# Substitutions in an antibody Fv against UPF0297 protein JR334_04870

Our target is UPF0297 protein JR334_04870: MPEEFESTMQFSSEELQEEKVREVIKQVFEALEEKGYSPANQLVGYLLSGDPAYITSYNNARTIISTLERDEIVKVLLNSYLRTKTASE

Our starting Fv, numbered sequentially along each chain, is: VH: QVQLVQSGAEVKKPGASVKVSCKAFGYTFTDHYIHWVRQAPGQGLEWVGWILPEDGETRYAQKFQGRVTMTRDTSISTAYMELSRLRSDDTAVYYCARENLKYGKALDSWGQGTMVTVSS VL: DIQMTQSPSSVSASVGDRVTIACQASQYVAFFVNWYQQRPGKAPQLLIYAASSLLSGVPSRFSGSGSGTDFTLTINSLQPEDFATYYCQQELFSPFTFGGGTKLEIK

Predicted structure:
């Protein structure tokens, strides 16, 4: 029982982190779009520079994205792209 | 129409301070970074820093750190740049410019410039 | 700080010519490069953002290209009103440095 719970928590933990990243990126994208930025360009600027000034403070987007490490964001995005492409082929 | 109107020319002695104002018209002042860029006579453009009027957050080029202070008064839609301990090589036209939300950090609207002359 | 090196520093050309201005960043800046035009005695004006995106109202004879470290502004069919100094700027890493400028003189 504890071992199965830990295994379930391991899979849920990875899935929860991916969902957290996905939800954060969605909220940040929407906030940037509402303020009239190009959301993809601003997110690329943030990921490359590490400068949170690329992200609007509107709707707490700057604060929310700062709860994630940039490398974890990139890893989740890359895995999502590769899994989808590999699965459909 | 977006417009940035700057204060008039200043003549200063070395060691003094100057404060340049930049009043914004035709847009929501608090939504856009204001950058300051200077140009010495016959020279190129040099980035000084920016301020976000919403919260007053600033960023300065390291060259100016400790001598420049950027502020704003949101009640009159005005940004300020103060440069202290002036030297003759601070002689330049000082521009304020608006970062346009649509164009990332590109500066789509510029003030007319303020000539600051530092001479003994 | 990222150094933006423009070449040439000046160029003379005739109306109708094609002019190309180069800008090189000392570090990778992706597509985060803007181009400005400054006419004598005037404030700079934005022409191109994100390396290649033309600002609304800018004539289509202007184009920008490049990514990474090497960027180009091209003016096709040069007009008399294009007499100005042109500056590139990177906006990825603070301080957001400008190139040294390219003065375009019309013969």
């Amino acid at each position: 029982m504890p071992e199965e719970f830990e295994s379930t928590m391991q899979f849920s933990s990875e899935e929860l982190q991916e969902e957290k990243v996905r939800e954060v990126i969605k909220q940040v994208f929407e906030a940037l779009e509402e303020k009239g930025y190009s959301p993809a360009n601003q997110l690329v600027g943030y990921l490359l520079s590490g400068d949170p000034a690329y992200i609007t403070s509107y709707n707490n987007a700057r604060t929310i994205i700062s709860t994630l490490e940039r490398d974890e964001i990139v890893k989740v995005l890359l895995n999502s792209y590769l899994r989808t492409k590999t699965a459909s082929e | 129409q977006v417009q940035l109107v700057q204060s008039g020319a200043e003549v200063k002695k070395p060691g003094a301070s100057v404060k340049v104002s930049c009043k914004a018209f035709g847009y929501t002042f608090t939504d856009h970074y204001i950058h300051w860029v200077r140009q010495a006579p016959g020279q190129g453009l040099e980035w000084v820093g920016w301020i976000l009027p919403e919260d007053g957050e600033t960023r300065y080029a390291q060259k100016f750190q400790g001598r420049v202070t950027m502020t704003r008064d949101t009640s009159i839609s005005t940004a300020y740049m103060e440069l202290s301990r002036l030297r003759s090589d601070d002689t330049a036209v000082y521009y304020c410019a608006r970062e346009n939300l649509k164009y990332g950090k590109a500066l789509d609207s510029w003030g007319q410039g303020t000539m600051v002359t530092v001479s003994s | 700080d990222i150094q933006m090196t423009q070449s040439p520093s000046s160029v003379s050309a005739s109306v109708g010519d094609r002019v190309t201005i180069a800008c090189q960043a000392s570090q990778y800046v992706a597509f985060f490069v803007n181009w400005y035009q400054q006419r004598p005695g005037k404030a700079p004006q934005l022409l191109i953002y994100a390396a290649s995106s033309l600002l609304s109202g800018v004539p289509s004879r202007f184009s920008g290209s490049g990514s990474g470290t090497d960027f180009t502004l091209t003016i096709n069919s040069l007009q008399p009103e294009d007499f100005a100094t042109y500056y590139c700027q990177q906006e990825l890493f603070s301080p957001f440095t400008f190139g040294g400028g390219t003065k375009l003189e019309i013969k």

Every structure I describe, and every gain, loss or tie, is a computational estimate rather than a measurement.

## Trial 1: VH p.Lys105Val + VL p.Phe31Ser

If I had to sum up the prediction for VH p.Lys105Val + VL p.Phe31Ser in a word, it'd be worse. VH Val105 still rests against target Tyr54, as the lysine does, but VL Ser31 gives up the phenylalanine's contacts with target Asn41 and Val44. Losing that ring is a plausible cause, though we can't separate it from losing the lysine's charge. We keep the starting design as the parent.

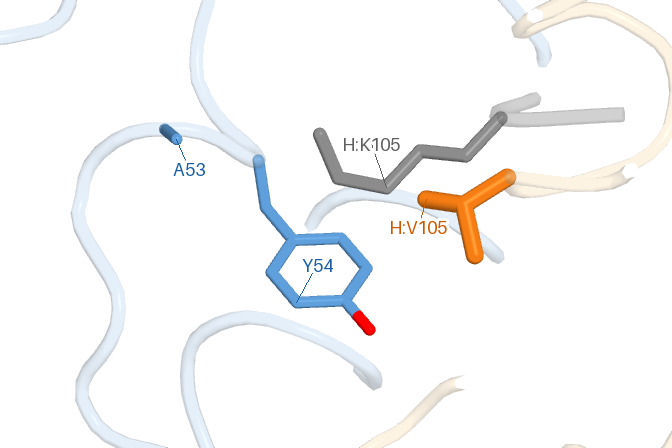
VH p.Lys105Val beside target Ala53 and Tyr54, with the old side chain gray, the new one orange and target residues blue. In every panel, a dashed line is a polar contact in that particular model; the discussion ignores those that don't recur across predictions.

## Trial 2: VH p.Leu101Pro

The variant VH p.Leu101Pro gives a predicted affinity gain. In this third VH loop, leucine lies against target Lys35 and Tyr37, whereas proline meets target Gly36 and Tyr37. Proline restricts the backbone, so it may steady the loop in a useful shape. This becomes the parent.

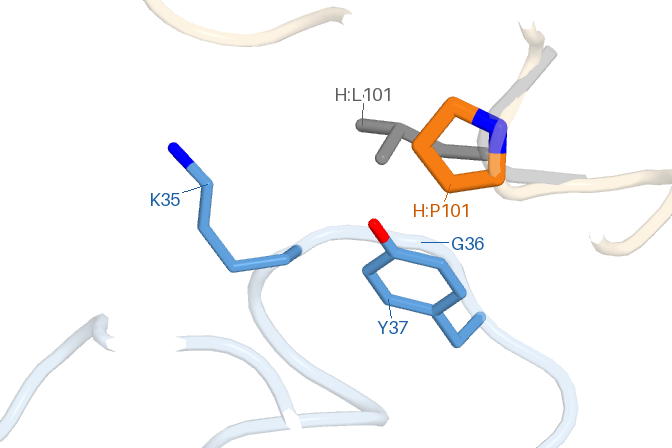
VH p.Leu101Pro with target Lys35, Gly36 and Tyr37.

## Trial 3: VH p.Glu99Met + VH p.Pro101Leu

With VH p.Glu99Met + VH p.Pro101Leu, the binder is predicted to hold the target far more tightly. The restored leucine now reaches target Tyr37, Tyr54 and Thr56. VH Lys102 settles against target Tyr37, and VH Lys105 gains a salt bridge to target Asp51, although two polar links to target Arg62 disappear.

Notice that only VH Met99 now differs from the start, so the gain over that design belongs to it. Yet it merely grazes target Ala53, much as the glutamate grazes target Tyr37. I infer an indirect effect, in which replacing a charge with a flexible, nonpolar side chain lets the loop seat differently. We carry this design forward.

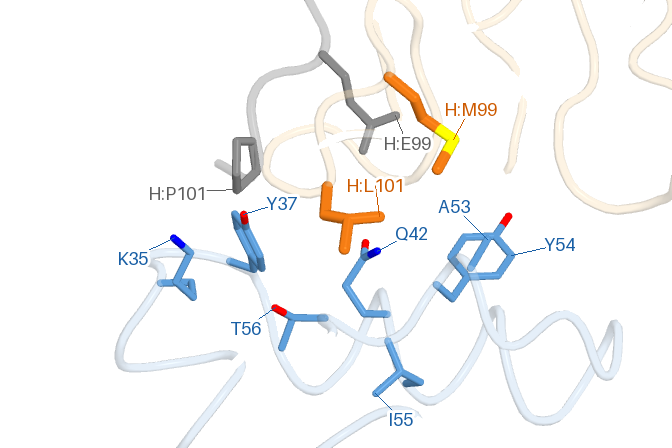
VH p.Glu99Met + VH p.Pro101Leu with target residues including Tyr37, Ala53, Tyr54 and Thr56.

## Trial 4: VH p.Lys102Met

In a word, the computed effect of VH p.Lys102Met is neutral. Both side chains lean on target Tyr37. Lysine has a long hydrocarbon stem that methionine can mimic, which suggests its charge adds little here. The parent stays.

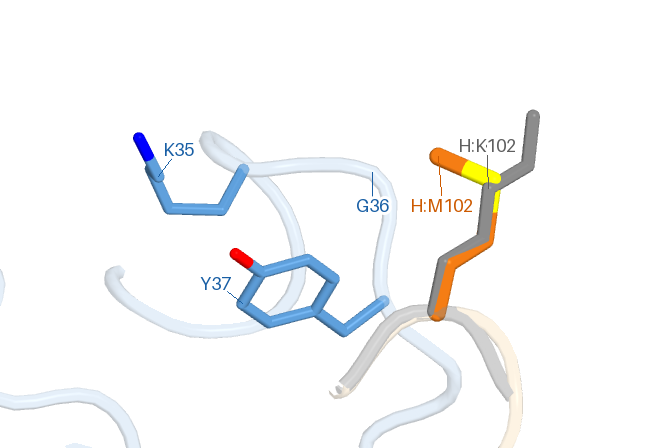
VH p.Lys102Met near target Lys35, Gly36 and Tyr37.

## Trial 5: VH p.Tyr33Phe + VL p.Phe93Leu

The variant VH p.Tyr33Phe + VL p.Phe93Leu brings a predicted loss of affinity. VH position 33 sheds its hydroxyl but still meets target Ala53 and Arg62, and VL position 93 still meets target Ser49. It's the neighbor, VL Leu92, that loses touch with target Gly45 and Tyr54. Perhaps the third VL loop shifts, but I can't blame either substitution alone. We keep neither.

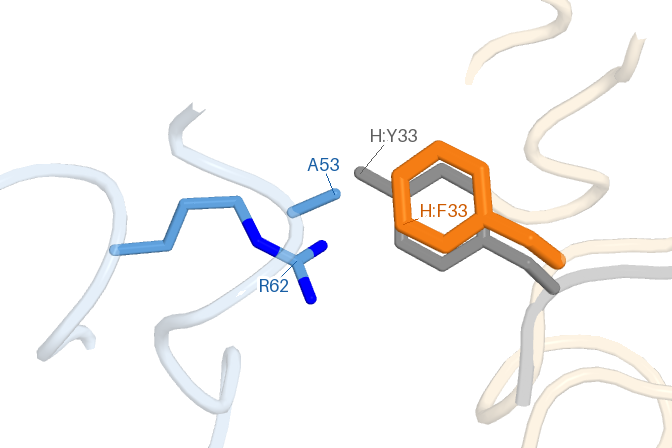
VH p.Tyr33Phe with target Ala53 and Arg62.

## Trial 6: VL p.Leu92Ile

With VL p.Leu92Ile, the Fv is expected to bind much as before. Leucine touches target Gly45, Leu48, Ser49 and Tyr54; isoleucine, branching closer to the backbone, keeps only Leu48 and Ser49. The same contacts vanish in the previous trial, so their loss alone probably doesn't explain that result. The parent keeps its leucine.

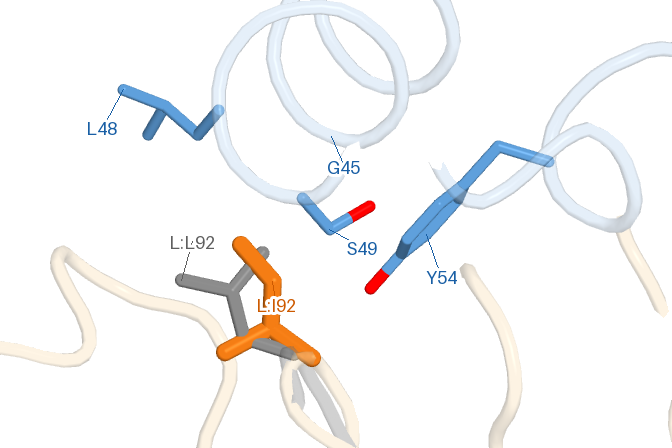
VL p.Leu92Ile with target Gly45, Leu48, Ser49 and Tyr54.

## Trial 7: VH p.Gly104Thr

My one-word summary of the prediction for VH p.Gly104Thr is better. Glycine and threonine both hydrogen-bond through their backbone to target Gln42, so the contacts don't explain the gain. One possibility is that threonine, being small and branched, limits the loop's freedom while preserving that bond. This is our new parent, carrying VH Met99 and VH Thr104.

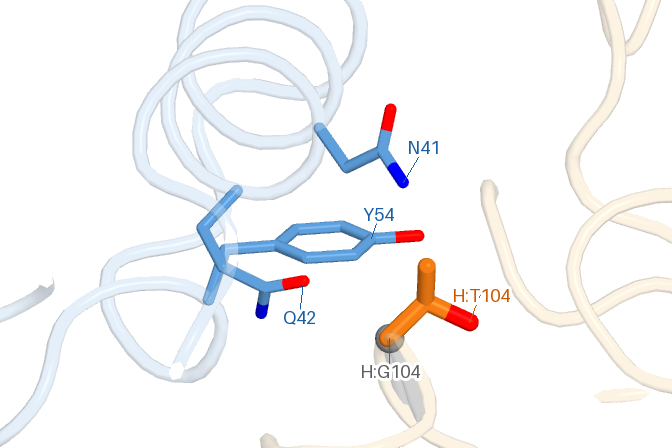
VH p.Gly104Thr beside target Asn41, Gln42 and Tyr54.

## Trial 8: VL p.Phe32Val

The variant VL p.Phe32Val leads to lower predicted affinity. Phenylalanine, in the first VL loop, covers target Val44, Gly45 and Tyr54, while valine scarcely reaches that tyrosine. VL Glu91 and VL Leu92 also lose contacts with target Tyr54, though VH Thr104 gains one. A glycine in a helix leaves a shallow hollow that a ring can fill, and valine is probably too short for the job. We stay with the parent.

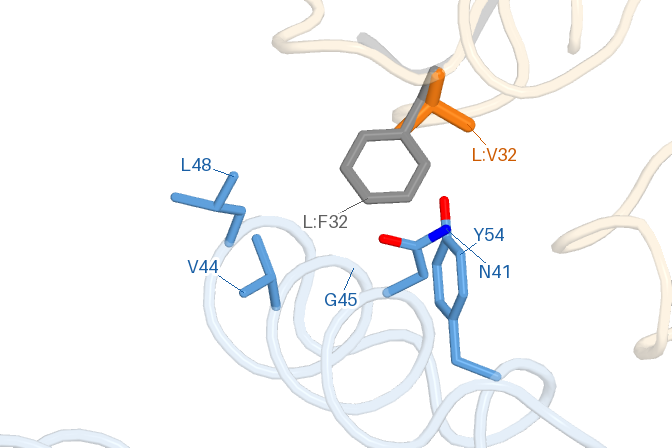
VL p.Phe32Val with target residues including Val44, Gly45 and Tyr54.

## Trial 9: VH p.Lys102Ala + VH p.Lys105Leu

With VH p.Lys102Ala + VH p.Lys105Leu, the binder is predicted to grip less firmly. The alanine still touches target Tyr37, and the leucine still touches target Tyr54, but leucine cannot form the salt bridge to target Asp51. VH Trp50 also loses that aspartate, and VL Glu91 loses packing and a hydrogen bond with target Tyr54. I suspect the missing charge pair, though this trial alone can't establish it. The parent is unchanged.

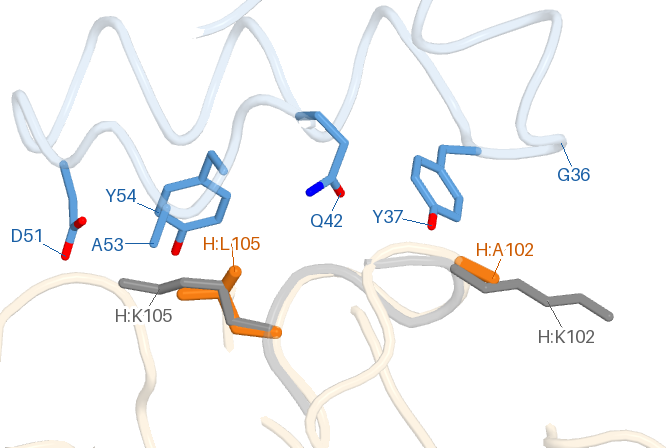
VH p.Lys102Ala + VH p.Lys105Leu with target residues including Tyr37, Asp51 and Tyr54.

## Trial 10: VH p.Lys102Phe + VL p.Phe96Gly

Put in a word, the prediction for VH p.Lys102Phe + VL p.Phe96Gly is worse. The new VH ring touches target Gly36 as well as Tyr37. VL Phe96 only brushes target Asp51, and glycine there makes no lasting contact. Meanwhile VH Trp50 comes away from target Asp51 and Ala53. The VL ring may support that tryptophan where the two domains meet, but the substitutions aren't tested separately. Neither goes forward.

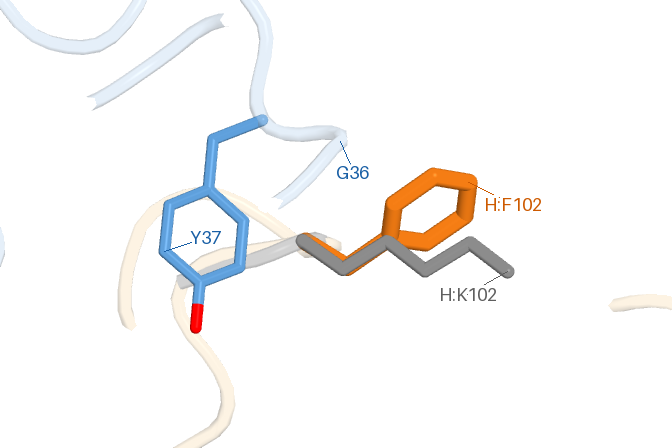
VH p.Lys102Phe beside target Gly36 and Tyr37.

## Trial 11: VH p.Thr104Gly + VL p.Glu91Asp

The variant VH p.Thr104Gly + VL p.Glu91Asp shows a large predicted affinity loss. Glycine keeps the backbone bond to target Gln42 but undoes our earlier gain. Aspartate keeps both hydrogen bonds to target Tyr54 yet, one carbon shorter than glutamate, no longer lies against it. VH Trp50 also loses target Asp51. Because the drop is larger than the gain threonine brings, the shorter acid probably contributes. We retain the parent.

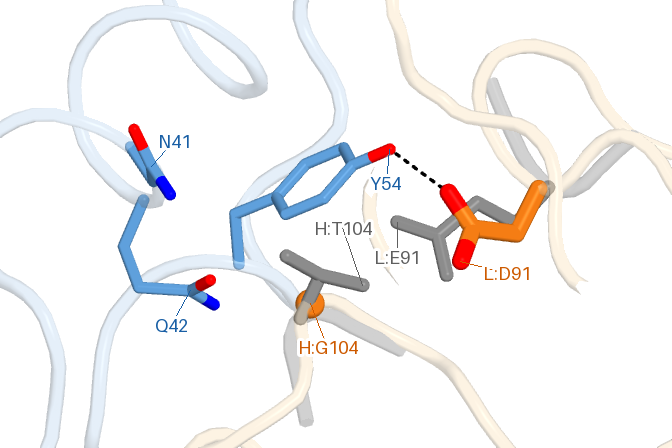
VH p.Thr104Gly + VL p.Glu91Asp with target Asn41, Gln42 and Tyr54.

## Trial 12: VH p.Lys102Ala

With VH p.Lys102Ala alone, modelled binding stays about where it is. Even alanine maintains the contact with target Tyr37, so neither length nor charge seems necessary. This also helps us read trial 9: the loss there most likely comes from VH p.Lys105Leu. The parent keeps VH Lys102.

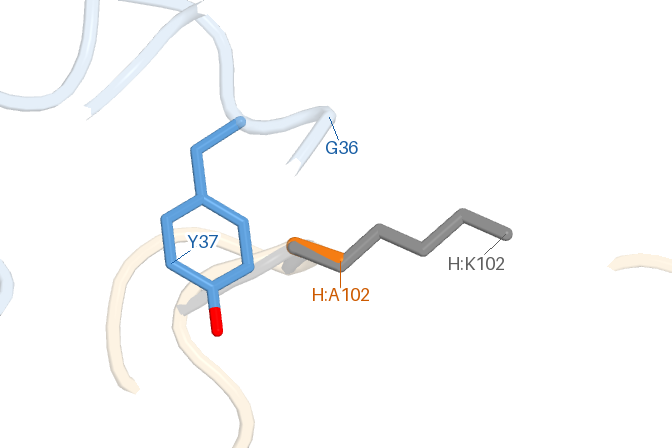
VH p.Lys102Ala with target Gly36 and Tyr37.

## Trial 13: VH p.Thr104Asn

If I had to sum up the prediction for VH p.Thr104Asn, it'd be much worse. Asparagine rests against target Tyr54, but the backbone bond from VH position 104 to target Gln42 is gone, and VH Leu101 bonds to that glutamine instead. I read this as a loop rearranging unfavorably around a longer polar side chain. The parent keeps threonine.

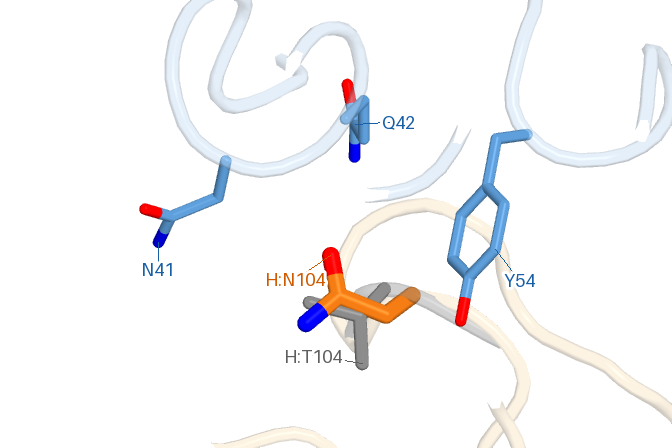
VH p.Thr104Asn near target Asn41, Gln42 and Tyr54.

## Trial 14: VH p.Lys105Arg

The variant VH p.Lys105Arg comes out roughly level in predicted affinity. Arginine preserves both the salt bridge to target Asp51 and the contact with target Tyr54. It adds packing against the aspartate, while VH Trp50 and VL Glu91 each lose some of theirs. Set beside the leucine result, this suggests positive charge is what counts here. The parent stands.

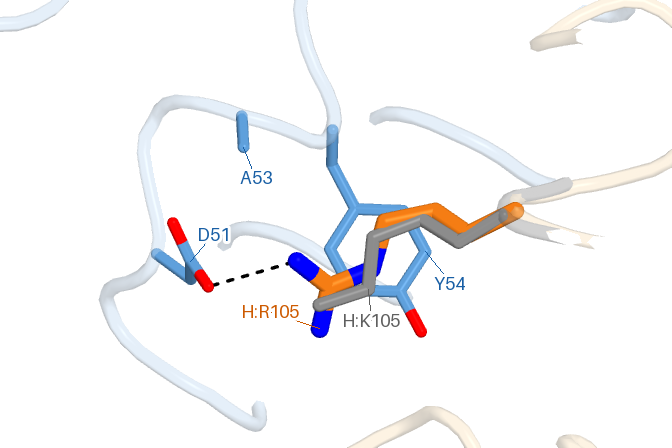
VH p.Lys105Arg with target Asp51, Ala53 and Tyr54.

## Trial 15: VH p.Leu101Trp

With VH p.Leu101Trp, the Fv is expected to bind less tightly. Tryptophan keeps target Tyr37 and Thr56 and hydrogen-bonds to the backbone of target Ala53, and the two polar links to target Arg62 return. But the leucine's contact with target Tyr54 goes, as does that of VH Trp50 with target Asp51. Apparently the added bonds don't repay the cost of fitting a bulky ring. We keep leucine.

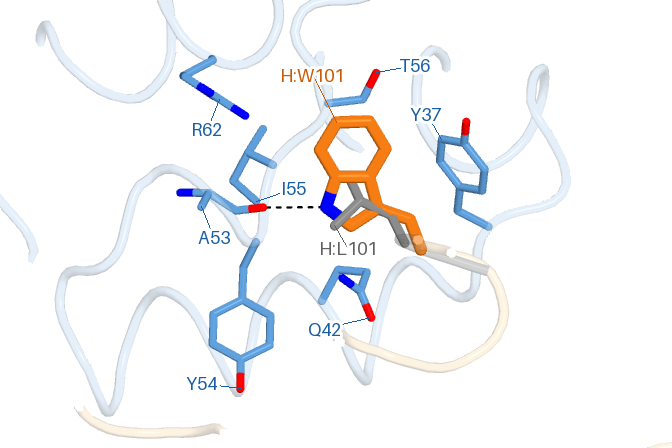
VH p.Leu101Trp with target residues including Tyr37, Ala53, Tyr54, Thr56 and Arg62.

## Trial 16: VH p.Met99Gln + VH p.Thr104Gly

In brief, the computed verdict on VH p.Met99Gln + VH p.Thr104Gly is far worse. Glutamine hydrogen-bonds to the backbone of target Ala53, a residue methionine hardly reaches. Glycine this time loses the bond to target Gln42 and only skims target Tyr54. Removing threonine presumably explains part of the drop; the rest would fit VH position 99 preferring a nonpolar side chain to either glutamine or glutamate. Both substitutions are left behind.

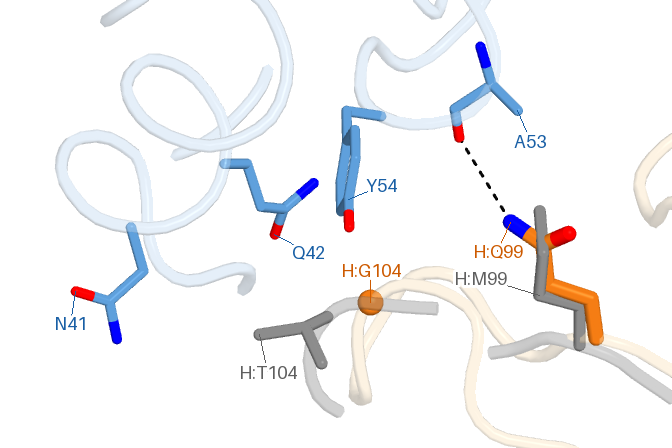
VH p.Met99Gln + VH p.Thr104Gly with target Asn41, Gln42, Ala53 and Tyr54.

## Trial 17: VH p.Thr104Leu

The variant VH p.Thr104Leu yields a predicted affinity loss. Leucine spreads across target Asn41, Gln42 and Tyr54, but, as with asparagine, the backbone bond to target Gln42 passes to VH Leu101. Both larger side chains seem to displace the loop, and extra packing doesn't make up for it. The parent remains.

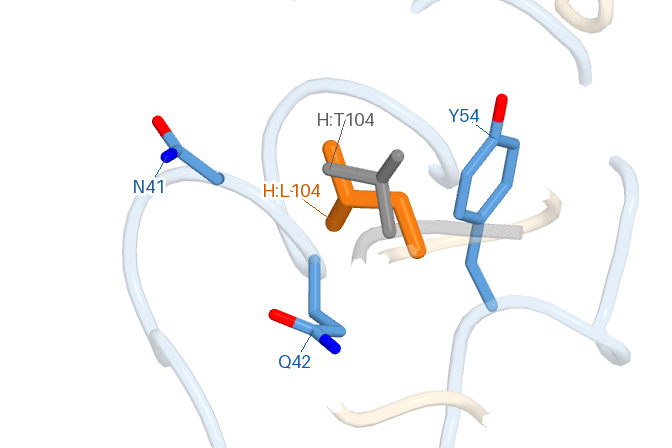
VH p.Thr104Leu beside target Asn41, Gln42 and Tyr54.

## VH p.Glu99Met + VH p.Gly104Thr, and what this target wants

Our best design is the one from trial 7, with a confidently modelled interface and far better predicted binding than the start: VH: QVQLVQSGAEVKKPGASVKVSCKAFGYTFTDHYIHWVRQAPGQGLEWVGWILPEDGETRYAQKFQGRVTMTRDTSISTAYMELSRLRSDDTAVYYCARMNLKYTKALDSWGQGTMVTVSS VL: DIQMTQSPSSVSASVGDRVTIACQASQYVAFFVNWYQQRPGKAPQLLIYAASSLLSGVPSRFSGSGSGTDFTLTINSLQPEDFATYYCQQELFSPFTFGGGTKLEIK

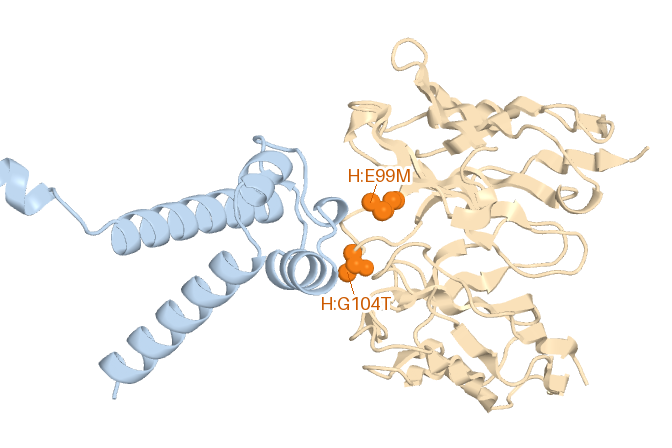
The whole final complex, with the target pale blue, the binder pale orange and side chains that differ from the start as orange spheres.

So what do the predictions favor? They favor surrounding target Tyr54 from both chains. On VH, that means leucine at 101 in the Met99 background, and lysine or arginine at 105 to pair with target Asp51. On VL, it means an aromatic ring at 32, over target Val44 and Gly45, and probably glutamate's full reach at 91.

They also favor two residues that seem to shape the third VH loop: nonpolar methionine at 99 and compact threonine at 104, with its backbone bonded to target Gln42. VH position 102 is forgiving, and VL position 92 accepts leucine or isoleucine. I'd keep VH Tyr33 and VL Phe31, Phe93 and Phe96, remembering that the evidence for them comes only from paired substitutions.

Finally, the predictions argue against shrinking the VL rings, removing the charge at VH 105, making VH 99 polar, or adding bulk at VH 101 or 104. On this target, a new hydrogen bond or a broader contact can still come with weaker predicted binding.